# A nanobody against a Caulobacter helix-turn-helix protein

The target is a helix-turn-helix domain-containing protein from Caulobacter, possibly a single domain of it. The site spans helices, strands and loops, where acidic side chains lie beside hydrophobic ones and exposed backbone.

Target sequence: MTSRLPGILGEIEDVAGTEAALQLARERGGTEMKFSGRPGGALARIVGDTAAAKITELLGTEKYCIPMATVRGERARREAAAQLVAKGFSTAKAALTVGVHQRTVERLRSPSKPMSKEPKLPGFDD

Starting nanobody: DVQLQASGGGSVQAGGSLRLSCVASQNIFSGSLLGWYRQVPGSQRERVALIHGRRTNYAGSVEGRFTISRDNAKNSIYLQMNNLKPEDSAVYYCRAISWHDYWGQGTQVTVSS

All structures and binding outcomes here are computational predictions, not measurements. Residues are numbered sequentially along each chain, not by an antibody scheme. Each round makes one swap in the current lead, the best design so far, and a swap is carried forward only where stated.

## The CDR3 and CDR1 contacts

Round 1 swaps R95->H in CDR3, and predicted binding is essentially unchanged. The arginine forms a salt bridge with target E11 but sits near the like-charged target R4, whereas histidine only grazes E11. Losing an attraction and a repulsion together may even out.

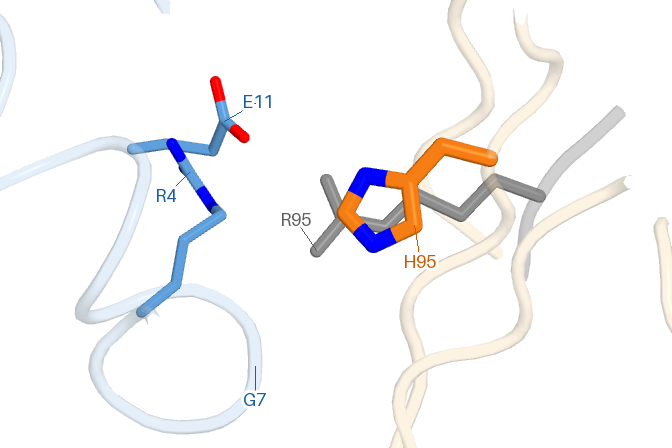
R95->H, with the old side chain gray, the new one orange, and target R4, G7 and E11 blue. Dashes in these pictures mark polar contacts in a single prediction; the discussion ignores those that don't recur across predictions.

In round 2, L33->E in CDR1 scores far below the current lead. Leucine rests against target Y64, and with glutamate the nanobody cannot be placed reliably. A charge is probably costly against that aromatic ring.

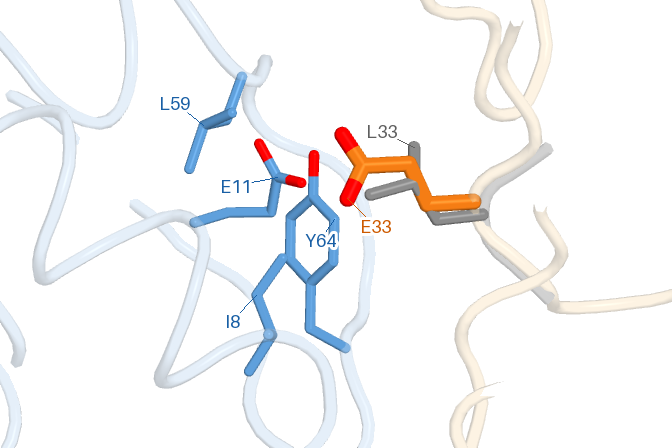
L33->E beside target I8, E11, L59 and Y64.

Round 3 tries W99->A in CDR3, and predicted affinity falls. Tryptophan covers target G30, T31, C65 and L96, while alanine holds no lasting contact. A methyl group seems too small for this patch.

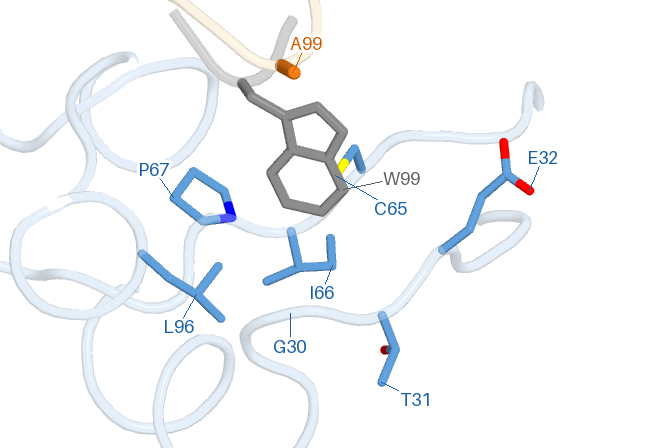
W99->A near target G30, T31, C65 and L96.

With Y102->M in CDR3, round 4 scores about level with the current lead. Methionine lies against target H101, which tyrosine only brushes, and binder L33 and W99 pick up target L59 and E32 respectively. The added packing brings no evident benefit.

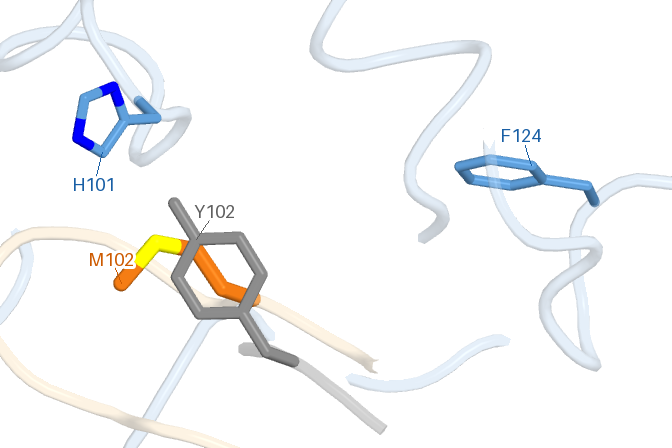
Y102->M with target H101 and F124.

Round 5 makes I97->L in CDR3, and predicted binding is improved. Isoleucine touches target G7, and leucine reaches I8 as well. Moving the branch point outward plausibly fits the side chain better against this helix. The nanobody shifts, so that its W99 gains target E32 while its H100 gives up backbone hydrogen bonds to target V100 and H101. This design becomes the current lead.

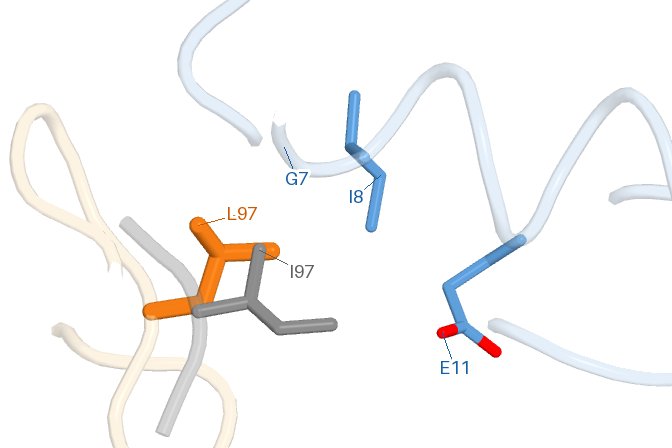
I97->L beside target G7, I8 and E11.

Predicted affinity falls in round 6, with Y102->S. In the shifted lead, tyrosine sits against target H101, a contact serine cannot maintain. Binder H52 and R55 also lose hydrogen bonds to the backbone of target K63 and L58, although R55 gains one to T56, so the cost may be spread across the interface.

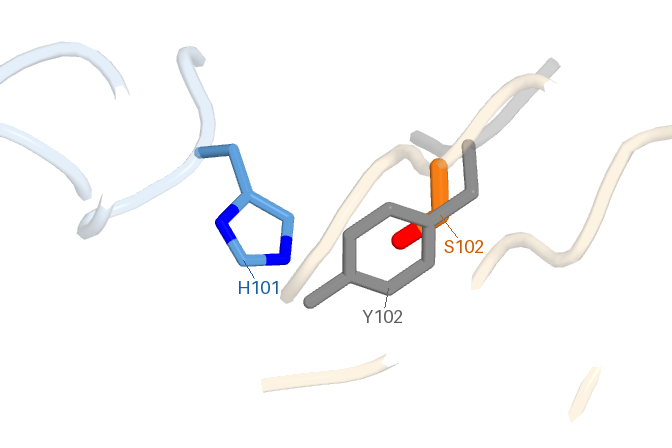
Y102->S next to target H101.

Round 7 tests D101->N in CDR3, and predicted binding is sharply reduced. Aspartate only skims target G7, yet its neutral counterpart leaves the complex without a dependable arrangement. The contacts do not explain this, though the charge may help shape the loop.

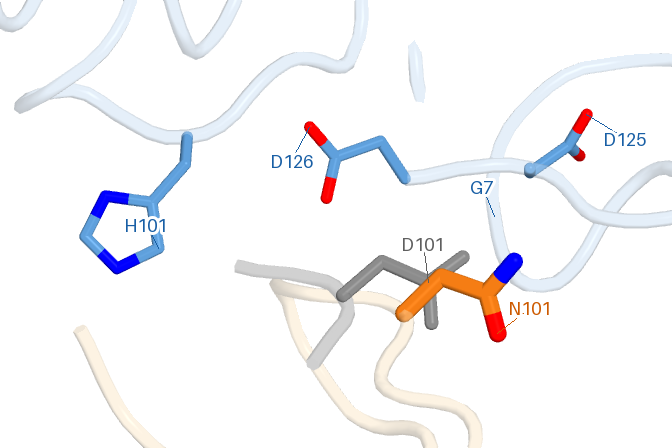
D101->N with target G7, H101, D125 and D126.

W99->Y, in round 8, scores far below the current lead. Tryptophan spans target G30, T31, E32, C65 and L96, but tyrosine makes only glancing contact with E32 and L96. The nanobody moves and loses backbone hydrogen bonds from CDR2. A single ring apparently cannot stand in for the broader indole.

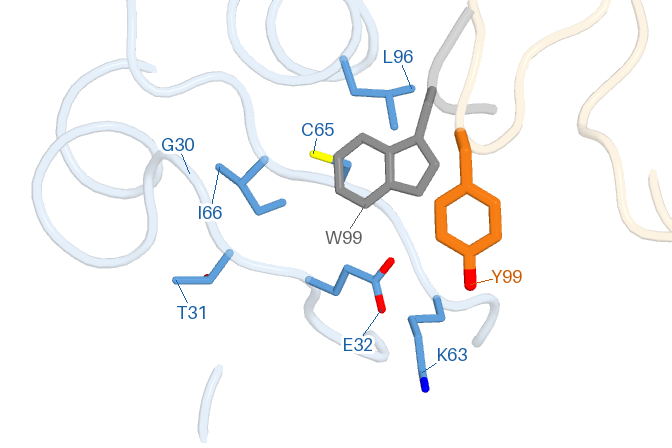
W99->Y among target G30, T31, E32, C65 and L96.

Round 9 repeats W99->A, now alongside binder L97, and predicted affinity falls steeply. All that remains of the tryptophan's packing is a faint touch on target C65. Binder H52 and N57 also lose their backbone hydrogen bonds, which suggests that W99 steadies the interface well beyond its own patch.

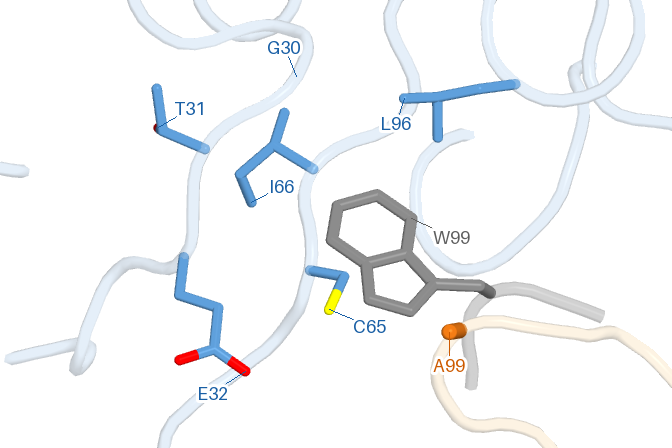
W99->A with target G30, T31, E32, C65 and L96.

In round 10, L33->Q leaves predicted binding greatly reduced. Where leucine lies against target Y64, glutamine yields no trustworthy placement of the nanobody. Since glutamine is neutral, the problem it shares with glutamate is probably polarity.

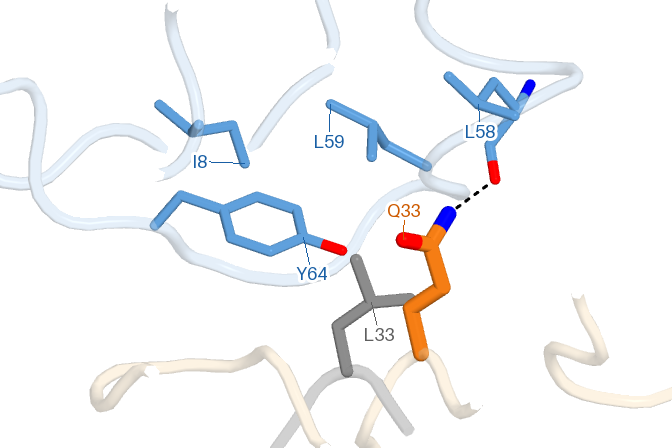
L33->Q near target I8, L58, L59 and Y64.

Round 11 swaps L97->F and scores far below the current lead. The ring keeps leucine's contacts with target G7 and I8 and adds E11, but the nanobody shifts and its R55 loses a hydrogen bond to the backbone of target L58. Phenylalanine may be too bulky here.

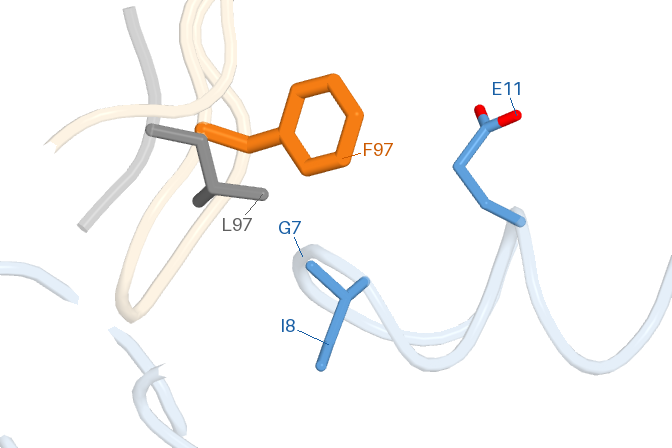
L97->F beside target G7, I8 and E11.

## The CDR2 face

Round 12 makes R55->F, and predicted affinity rises. Arginine hydrogen bonds to the backbone of target E57 and L58 and leans on L59 and G60. Phenylalanine gives up those bonds and lies across L58, L59 and G60. Covering this nonpolar helix end may be worth more than hydrogen bonds that compete with water. The swap joins L97 in the current lead.

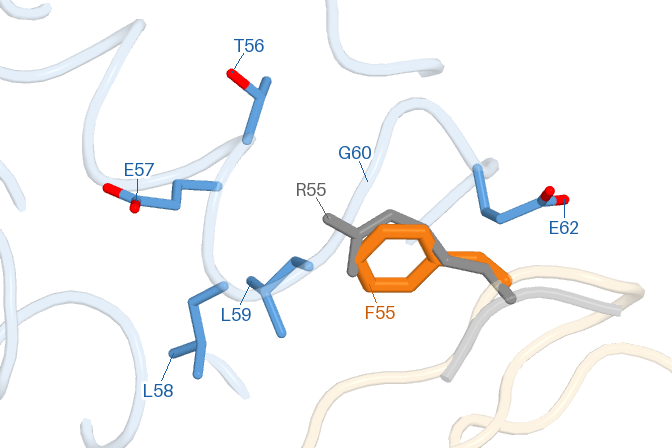
R55->F with target E57, L58, L59 and G60.

After L50->I in round 13, predicted binding is about the same. The side chain's contact moves from target L58 to L59, apparently an even trade between neighbouring leucines.

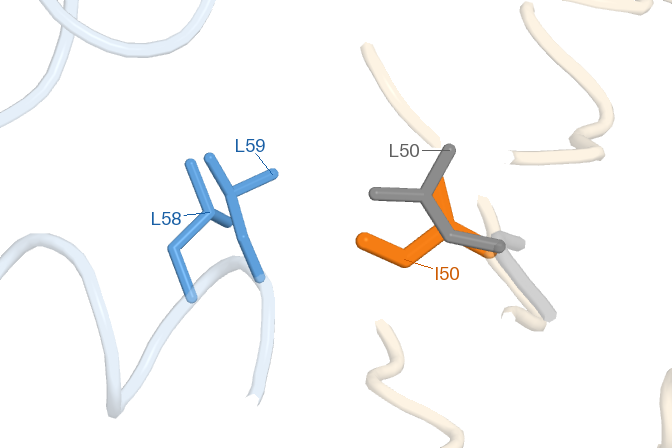
L50->I beside target L58 and L59.

## Around target E11, Y64 and H101

Round 14 tries R95->Q, and predicted affinity falls sharply. The salt bridge to target E11 dwindles to a light touch, and binder L33 slides from target Y64 to L59. The lost bridge may contribute, but is unlikely to be the whole reason, since histidine loses it without penalty in the starting design.

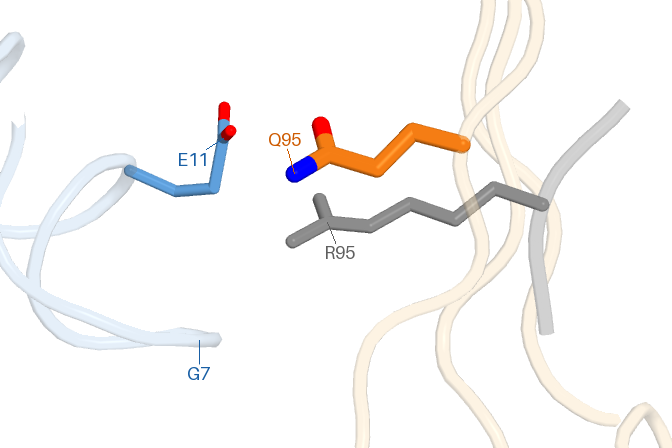
R95->Q near target G7 and E11.

L33->F, in round 15, scores on a par with the current lead. Phenylalanine keeps leucine's contact with target Y64 and extends to I8 and L59. Taken with the polar swaps, this suggests that hydrophobic character matters more here than extra reach.

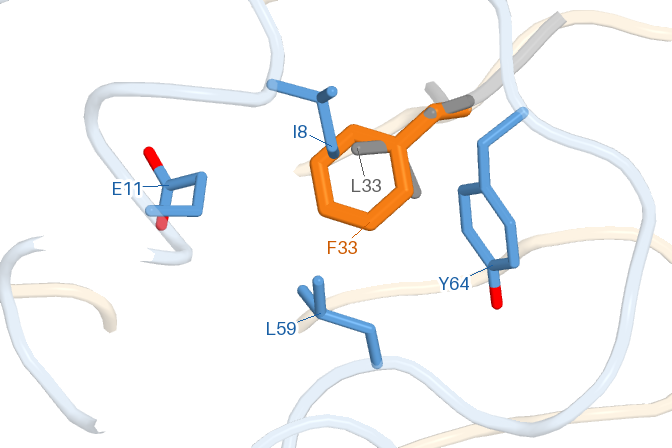
L33->F among target I8, E11, L59 and Y64.

In round 16, R95->Y gives heavily reduced predicted binding. The arginine that pairs with target E11 is gone, and no reliable complex emerges. Tyrosine has no positive charge and may crowd a spot that accepts the smaller histidine ring.

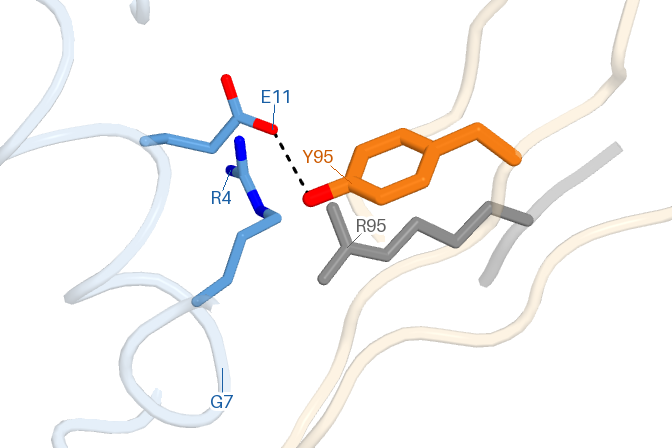
R95->Y with target R4, G7 and E11.

Round 17 swaps Y102->T, and predicted affinity holds steady. Threonine keeps only a trace of tyrosine's contact with target H101, so close packing there seems dispensable. The contacts do not clearly explain why threonine is tolerated when serine, in an earlier lead, is not.

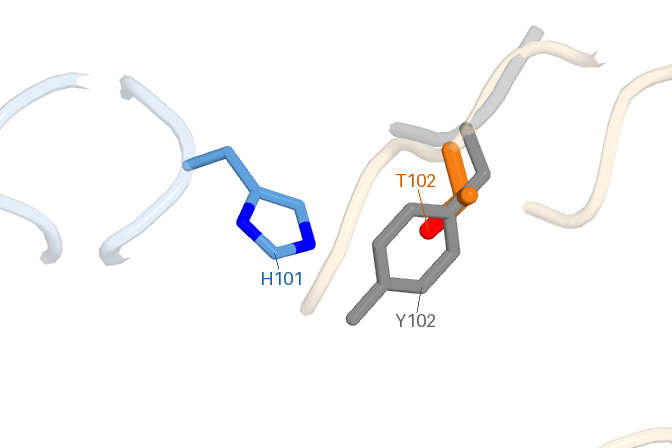
Y102->T next to target H101.

## The whole interface

The best design carries I97->L and R55->F. It scores far above the starting nanobody, and its interface is predicted with confidence.

Final sequence: DVQLQASGGGSVQAGGSLRLSCVASQNIFSGSLLGWYRQVPGSQRERVALIHGRFTNYAGSVEGRFTISRDNAKNSIYLQMNNLKPEDSAVYYCRALSWHDYWGQGTQVTVSS

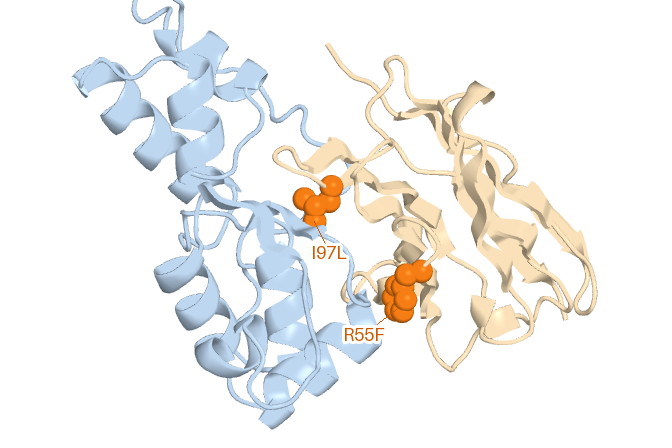
The final complex, with the target pale blue, the binder pale orange, and side chains that differ from the start as orange spheres.

The predictions favor well-fitted hydrophobic side chains at four binder positions. Position 99 needs tryptophan across target G30, T31, E32, C65 and L96. Position 97 does best with leucine against target G7 and I8, position 55 with phenylalanine over target L58 to G60, and position 33 with leucine or phenylalanine on target Y64.

Among polar residues, they favor keeping binder D101, and R95 opposite target E11, although histidine at 95 is tolerated in the starting design. Binder Y37 and R47 also engage target E11, R47 pairs with target D14, and binder H52 and N57 hydrogen bond to the target backbone, but no swap tests these positions. There is some freedom at binder position 50, which accepts isoleucine, and at 102, which accepts methionine or threonine in the designs tried.

The predictions argue against polar residues at 33, smaller side chains at 99, phenylalanine at 97, glutamine or tyrosine at 95, asparagine at 101 and serine at 102.